Researcher: The target is a Fic family protein from Olsenella phocaeensis, possibly one domain of it.
Target sequence: MTEDWNRPVDLSPEMASALVEAIMQIYSGIIHGNGSQSLAISDSPETQGAIESAVTASLCSHFGQYPCDSCVGQIVKLSTLIAKDHCFPDGNKRTAIVVLMALMKFFVDEDATVDCSQEIMADIVQQIASCGEEKLDAYQRALTAFVLDCLVIGSGERTPSGGIYYASGLSRFRE
Starting binder, the first parent: MRESLAEIMRTYSADEVVEIIFALIKEGDDYREQLREIRKEIKKSDPKNRAKYFKVFFLVVTDFLINEFRN

Folding the sequences together gives this model.
């Protein structure tokens, strides 16, 4: 069965720019743990350019050709590029995972979760970030398959223990 | 009676909308319901507003994701 939400996407320039801005704000929030610090995002043009390049390479088409054959593949590609290409001075791993999970909610379903702890996901992304260029495509395909295998859609769906706050009927993460 | 989320998103900047949504969640609104409403507005909006509402969606989701480990 082919899922409509997993068809490849091509962000408009406006959508890509909005995503770049949001990723920069997410990074600031991660560095501070709650986003309330007056961290000056005195990011160089190089940092913004690196994120723009990653978003373009993963989520935009070139001459009618998509970077990946699936939306989740494109999301994984963006996440691994953030982790691998040192788009930020620190926090690349955590930023990469938060971006991945947020994009899954946007493109797949607002109730979508990847049923895997952020710690396990960060370890996987770290391994991909440290691999040689010739292995990158294979690892991205493997992570794409893993994400799809862990995907849970809809409220009240079965989830394993650990990162269950978003997918389960357990209202304990809501106050 | 307060304004609808659709009207709030049309009226305020992306950052202002995010702050309003967080205030509503703090007062008891369900964040998943807010995300669902944002996605509905994205589907029916023009390209400029769509980008704005996409940014709102993304920032709201990530604040929740960042804070999930605080318990």
């Amino acid at each position: 069965m082919t899922e409509d939400w997993n068809r490849p996407v091509d962000l408009s320039p406006e959508m890509a720019s909005a995503l770049v801005e949001a990723i920069m704000q997410i990074y600031s929030g991660i560095i501070h743990g709650n986003g309330s610090q007056s961290l000056a995002i005195s990011d160089s043009p190089e940092t913004q350019g690196a994120i723009e390049s990653a978003v373009t390479a993963s989520l935009c088409s070139h001459f009618g050709q998509y970077p990946c054959d699936s939306c989740v593949g494109q999301i994984v590609k963006l996440s691994t590029l953030i982790a691998k290409d040192h788009c930020f001075p620190d926090g690349n791993k955590r930023t990469a995972i938060v971006v991945l999970m947020a994009l899954m909610k946007f493109f797949v379903d607002e109730d979508a979760t990847v049923d895997c702890s952020q710690e396990i996901m960060a370890d996987i992304v770290q391994q991909i970030a440290s691999c040689g260029e010739e292995k990158l495509d294979a690892y991205q395909r493997a992570l794409t398959a893993f994400v799809l295998d862990c995907l849970v859609i809809g409220s009240g769906e079965r989830t394993p223990s650990g990162g269950i706050y978003y997918a389960s009927g357990l209202s304990r993460f809501r106050e | 009676m307060r304004e609808s989320l659709a009207e709030i998103m049309r009226t305020y900047s992306a950052d202002e909308v995010v702050e309003i949504i967080f205030a509503l969640i703090k007062e008891g609104d369900d964040y998943r319901e807010q995300l669902r409403e944002i996605r509905k507005e994205i589907k029916k909006s023009d390209p400029k507003n769509r980008a704005k509402y996409f940014k709102v969606f993304f920032l709201v989701v990530t604040d929740f994701l960042i804070n999930e480990f605080r318990n």
All the structures and binding effects discussed here come from computation; none has been measured. The first mutation is p.Phe69Leu, near the end of the binder's helix 4. What does trading an aromatic ring for a smaller aliphatic side chain do?

Modeller: Predicted affinity stays about the same, so the parent is kept. Phe69 lies against the target's Arg94 and Gln118, while Leu69 keeps only Gln118. Next door, the binder's Arg70 gains a hydrogen bond to the target's Asn34. The ring's contact with Arg94 is probably worth little here.

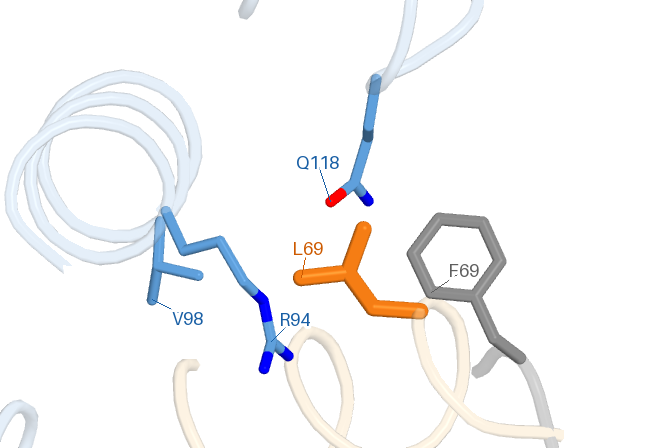
Close-up of p.Phe69Leu with target residues Arg94, Val98 and Gln118; the old side chain is gray, the new one orange and the target's residues blue. Only one of the repeated predictions is pictured each time, with dashes for its possible hydrogen bonds; a bond that most other predictions lack is treated as absent in the text.

Researcher: Next is p.Phe58Tyr, in the middle of helix 4. It keeps the ring and adds a hydroxyl.

Modeller: This mutant is predicted to bind far more weakly, and the parent stays. Phe58 sits among the target's Leu19, Ala22, Ile26, Val99, Ala102 and Leu103, all nonpolar. With Tyr58, the model no longer settles on a reliable arrangement of the two proteins, so there are no new contacts to interpret. A likely reason is that a polar hydroxyl is poorly suited to such greasy surroundings.

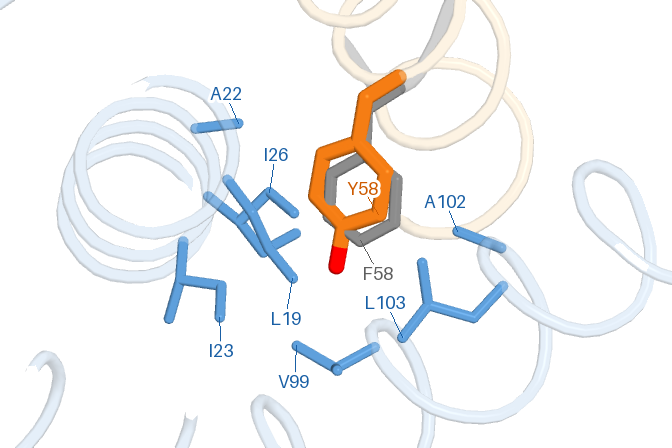
Close-up of p.Phe58Tyr with target residues Leu19, Ala22, Ile23, Ile26, Val99, Ala102 and Leu103.

Researcher: What about p.Asp30Trp? That puts a large aromatic side chain in place of a small charged one, in a loop of the binder.

Modeller: A large predicted loss, so the parent is unchanged. Asp30 has no lasting contact with the target to begin with, and with Trp30 the modelled complex again becomes unreliable. The contacts don't explain why.

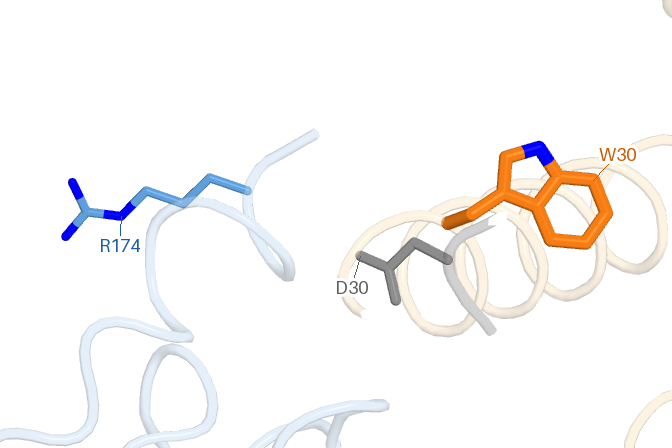
Close-up of p.Asp30Trp with target residue Arg174.

Researcher: Then p.Phe57Tyr, right beside Phe58 on helix 4. Does a hydroxyl fare differently here?

Modeller: It is expected to hurt, though less drastically than at 58, and it is not carried forward. Phe57 rests on the target's Lys105 and Phe106. Tyr57 stays against Phe106 and gains a hydrogen bond to the backbone of Lys105, but no longer lies against that residue's side chain. The binder's Arg39 also forms a hydrogen bond to the Lys105 backbone while giving up its contact with the target's Glu110. Perhaps the added polarity costs more than the new hydrogen bonds return.

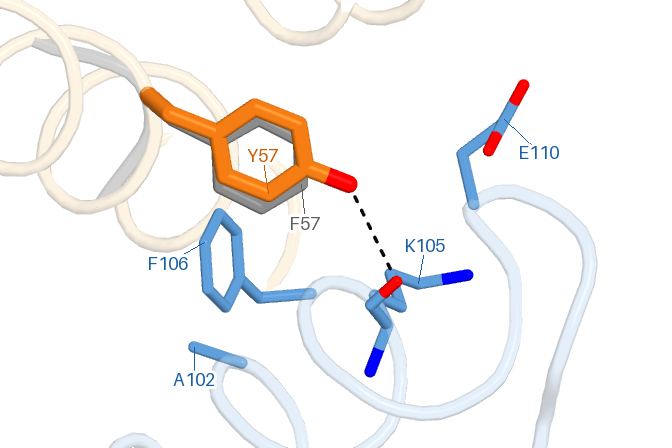
Close-up of p.Phe57Tyr with target residues Ala102, Lys105, Phe106 and Glu110.

Researcher: Now p.Leu35Ile, on helix 3. The two side chains are equally greasy and differ only in where they branch.

Modeller: Predicted affinity increases, and this mutant becomes the new parent. The residue itself explains little: Leu35 only grazes the target's Glu110, and so does Ile35. The changes are elsewhere on the binder. Arg39 gains a hydrogen bond to the backbone of the target's Lys105 and a contact with Asp109, and Arg50 now touches Met15. Whether those shifts cause the gain is unclear.

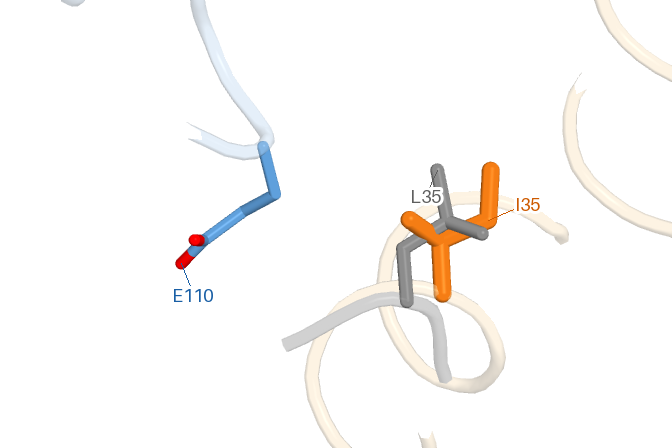
Close-up of p.Leu35Ile with target residue Glu110.

Researcher: With Ile35 in the parent, does p.Phe69Leu behave any differently?

Modeller: No real change is predicted this time either, and the parent keeps Phe69. In this background, both Phe69 and Leu69 lie against the target's Gln118. This edge of the interface seems to accept either nonpolar side chain.

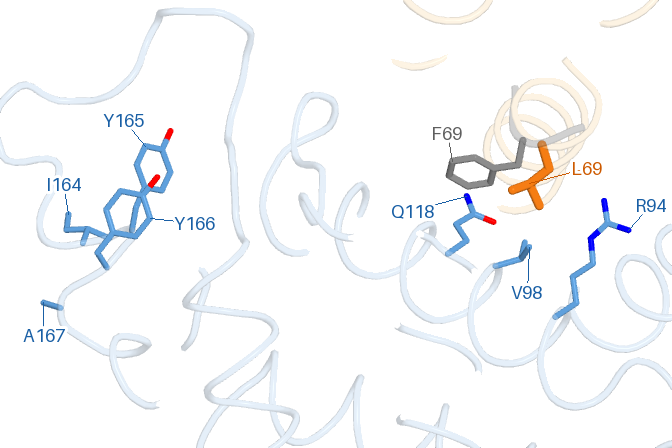
Close-up of p.Phe69Leu with target residues Arg94, Val98, Gln118, Ile164, Tyr165, Tyr166 and Ala167.

Researcher: Let's go the other way at a neighbouring position: p.Ile66Phe, also on helix 4, adds bulk and a ring.

Modeller: The predicted effect is close to neutral, so Ile66 remains in the parent. Ile66 contacts the target's Ile30 and Val98. Phe66 keeps Val98, loses Ile30 and reaches Ile26 and Arg94. One set of contacts appears to stand in for the other.

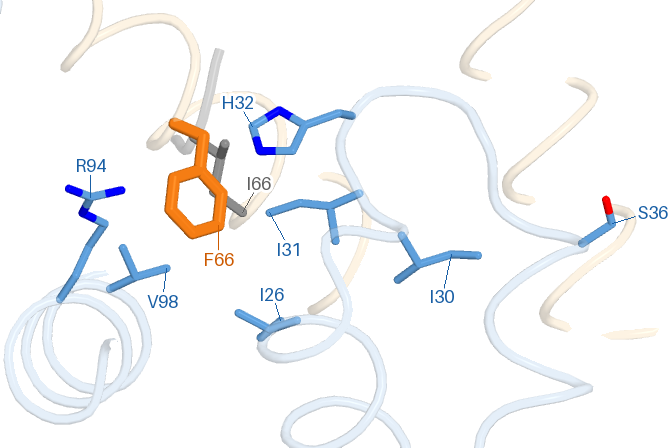
Close-up of p.Ile66Phe with target residues Ile26, Ile30, Ile31, His32, Ser36, Arg94 and Val98.

Researcher: On helix 3, p.Ile42Thr replaces a greasy side chain with a slightly smaller one that carries a hydroxyl. Ile42 faces the target's Phe106, so is polarity a problem?

Modeller: This one is predicted to bind more tightly, and it becomes the parent. Thr42 still rests against Phe106, as Ile42 does, and the binder's Arg39 now touches Phe106 as well. The mild polarity is evidently tolerated in the model, but the contacts don't show clearly where the gain comes from.

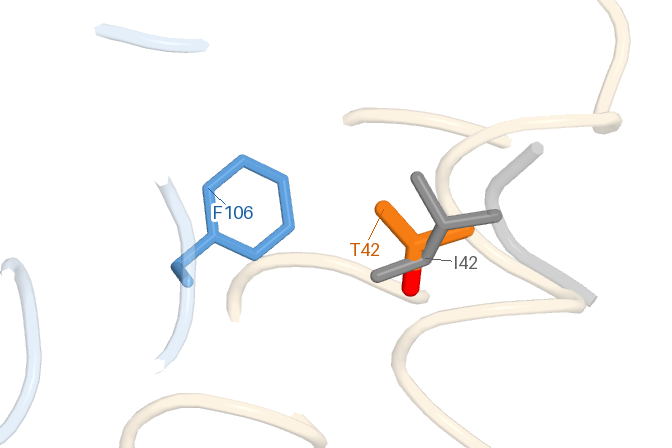
Close-up of p.Ile42Thr with target residue Phe106.

Researcher: Phe54, on helix 4, also meets Phe106. What does p.Phe54Val do, with a much smaller side chain?

Modeller: Predicted affinity decreases sharply, and the parent stands. Phe54 fills a space between the target's Met15, Leu19 and Phe106. With Val54, the model loses its reliable placement of the binder. Valine is probably too small to replace the ring.

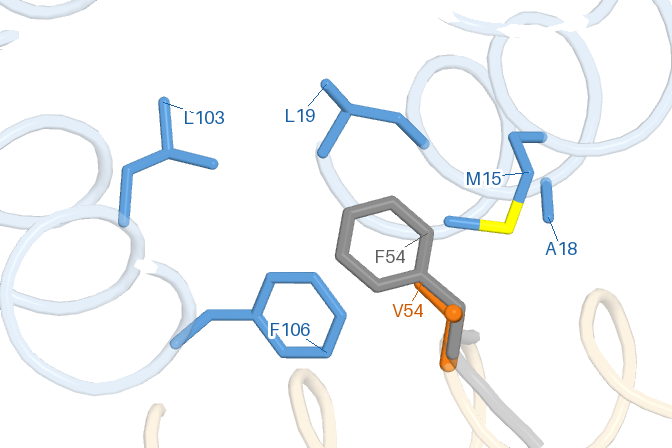
Close-up of p.Phe54Val with target residues Met15, Ala18, Leu19, Leu103 and Phe106.

Researcher: Would p.Phe54Met do better? Methionine is long, flexible and still nonpolar.

Modeller: It is still expected to hurt, but by less than valine, so Phe54 stays. Met54 keeps all three contacts, with Met15, Leu19 and Phe106. The binder's Phe58 even adds a contact with Phe106, and the backbone of Leu59 gains a hydrogen bond to the target's Ser36. Since those contacts survive, the missing aromatic ring is a plausible reason for the loss.

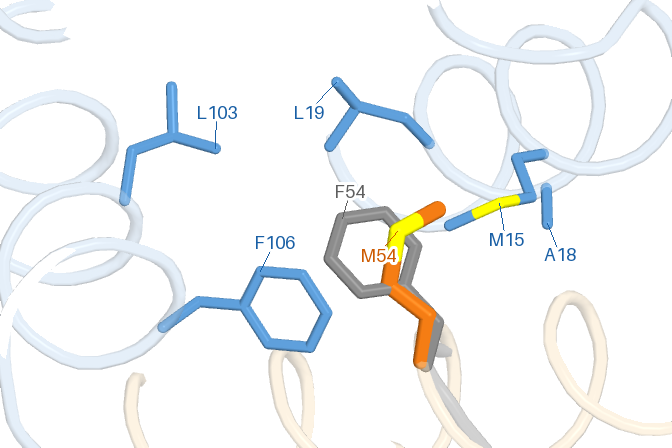
Close-up of p.Phe54Met with target residues Met15, Ala18, Leu19, Leu103 and Phe106.

Researcher: Near the binder's C-terminus, p.Arg70His swaps a long charged side chain for a shorter ring. What happens?

Modeller: Little changes in predicted affinity, and the parent keeps Arg70. Arg70 has only slight contact with the target's Gly33 and Arg94. His70 lies against Arg94 and hydrogen-bonds to it, while the binder's Phe54 picks up a contact with Leu103. Moving a positive charge away from Arg94 could be favourable, but no net benefit shows.

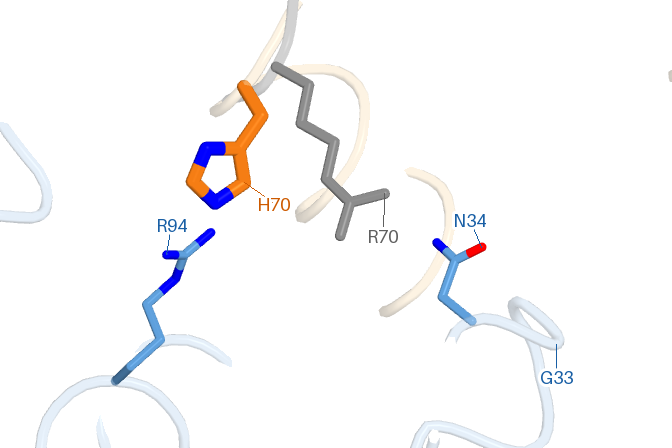
Close-up of p.Arg70His with target residues Gly33, Asn34 and Arg94.

Researcher: Back to position 58, where tyrosine failed. p.Phe58Leu is smaller but stays fully nonpolar.

Modeller: A predicted gain, and the mutant becomes the new parent. Leu58 keeps the target's Leu19 and Ala22 but gives up Ile26, Val99, Ala102 and Leu103. Meanwhile the binder's Phe54 reaches Leu103, and Lys55 lies against Glu21. Together with the tyrosine result, this suggests that staying nonpolar matters more here than filling space with a ring.

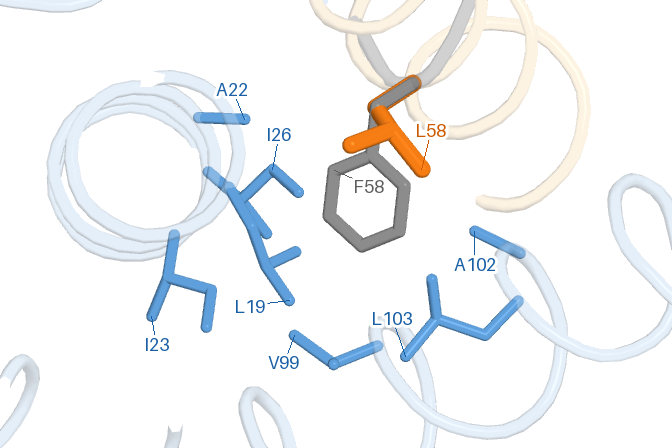
Close-up of p.Phe58Leu with target residues Leu19, Ala22, Ile23, Ile26, Val99, Ala102 and Leu103.

Researcher: p.Ala14Lys, on helix 2, introduces a positive charge with the target's acidic Glu21 nearby. Does that pay?

Modeller: Predicted affinity drops by a large margin, so the parent keeps Ala14. Ala14 makes no steady contact, whereas Lys14 does form a salt bridge with Glu21. Elsewhere, the binder's Arg39, Lys55 and Leu65 each gain a contact, while Asp15 loses its hydrogen bond to the target's Gln25. That one loss hardly accounts for so large a drop, and the contacts leave it unexplained.

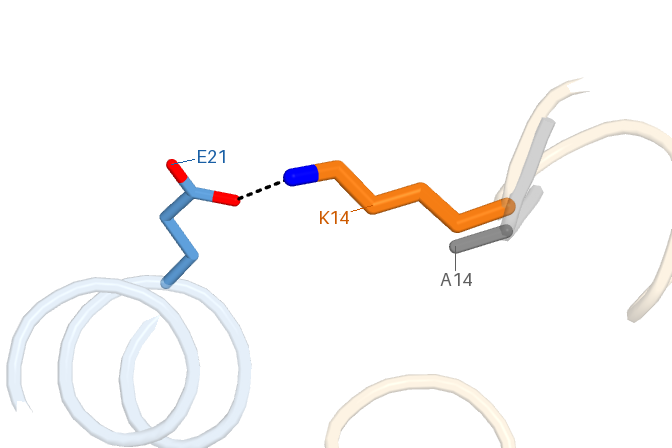
Close-up of p.Ala14Lys with target residue Glu21.

Researcher: Then test that hydrogen bond directly with p.Asp15Ser, also on helix 2.

Modeller: Predicted affinity is essentially unchanged, and Asp15 stays in the parent. Ser15 has no steady contact with the target, and the binder's Lys55 loses its own hydrogen bond to Gln25. On helix 3, Ile35 touches Glu110, while Arg39 leaves Glu110 and hydrogen-bonds to the backbone of Val108. The link from Asp15 to Gln25 therefore looks dispensable.

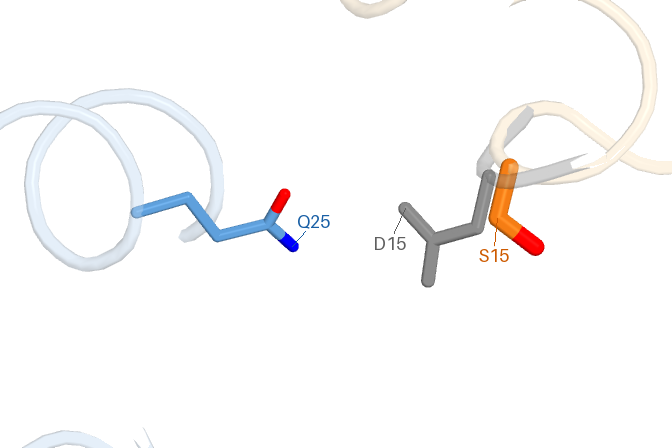
Close-up of p.Asp15Ser with target residue Gln25.

Researcher: Arg39 keeps coming up. What does p.Arg39His do to it?

Modeller: It is predicted to bind about as well as the parent, which is kept. Arg39 forms a salt bridge with the target's Glu110, touches Phe106 and Asp109, and hydrogen-bonds to the backbone of Lys105 and Phe106. His39 still contacts Phe106 and Glu110, with hydrogen bonds to Glu110 and the Phe106 backbone. Those remaining contacts may be enough.

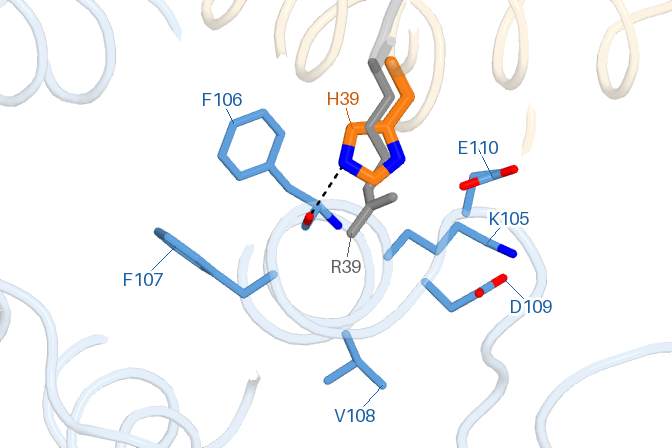
Close-up of p.Arg39His with target residues Lys105, Phe106, Phe107, Val108, Asp109 and Glu110.

Researcher: And p.Asp63Ser, on helix 4, where a charged side chain becomes a small neutral one?

Modeller: No clear shift in predicted affinity, so Asp63 remains. Asp63 touches the target's Gly35 and hydrogen-bonds to the backbone of Ser36. Ser63 keeps only the Gly35 contact. The binder's Arg32 gains a salt bridge with Asp111, and Arg39 a hydrogen bond to the Val108 backbone, which may offset the loss.

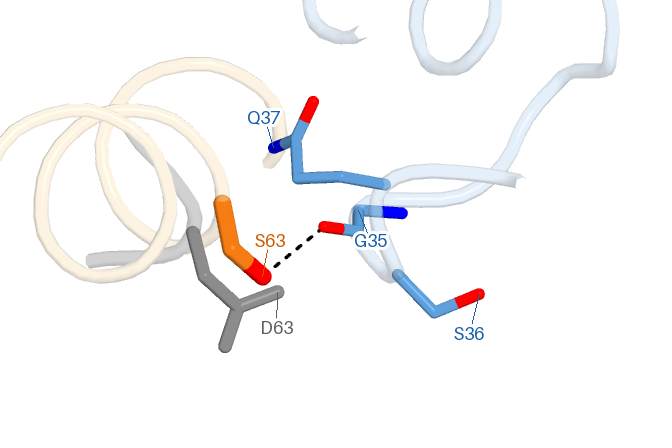
Close-up of p.Asp63Ser with target residues Gly35, Ser36 and Gln37.

Researcher: Where does that leave the parent?

Modeller: The best design overall is the parent carrying p.Leu35Ile, p.Ile42Thr and p.Phe58Leu. It is predicted to bind far more tightly than the starting design, and its modelled interface is confident.
Final binder: MRESLAEIMRTYSADEVVEIIFALIKEGDDYREQIREIRKETKKSDPKNRAKYFKVFLLVVTDFLINEFRN

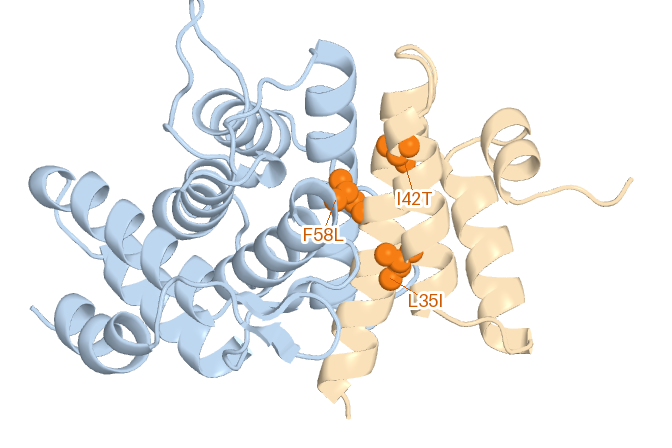
The whole final complex, with the target in pale blue, the binder in pale orange and the side chains that differ from the start as orange spheres.

Researcher: So what does this target want from a binder?

Modeller: The predictions favor a nonpolar core on helix 4. Position 54 needs phenylalanine against Met15, Leu19 and Phe106, since valine and methionine both lose. Position 57 favors phenylalanine over tyrosine. Position 58 favors leucine over phenylalanine, and tyrosine there is the change to avoid.

On helix 3, isoleucine at 35 and threonine at 42 are favored, though the contacts don't say why. Around them, positive side chains suit the target's acidic patch: Arg36 and Arg39 meet Glu110, and on helix 4 Lys55 pairs with Glu21. Of these, only 39 was varied, and histidine serves there too.

The rim is more forgiving. Positions 15, 63, 66, 69 and 70 each accept the one substitution tried. Lysine at 14 and tryptophan at 30 are best avoided, for reasons the contacts don't reveal. Lys14 and Tyr57 also carry a wider caution: an added salt bridge or hydrogen bond doesn't guarantee a predicted gain.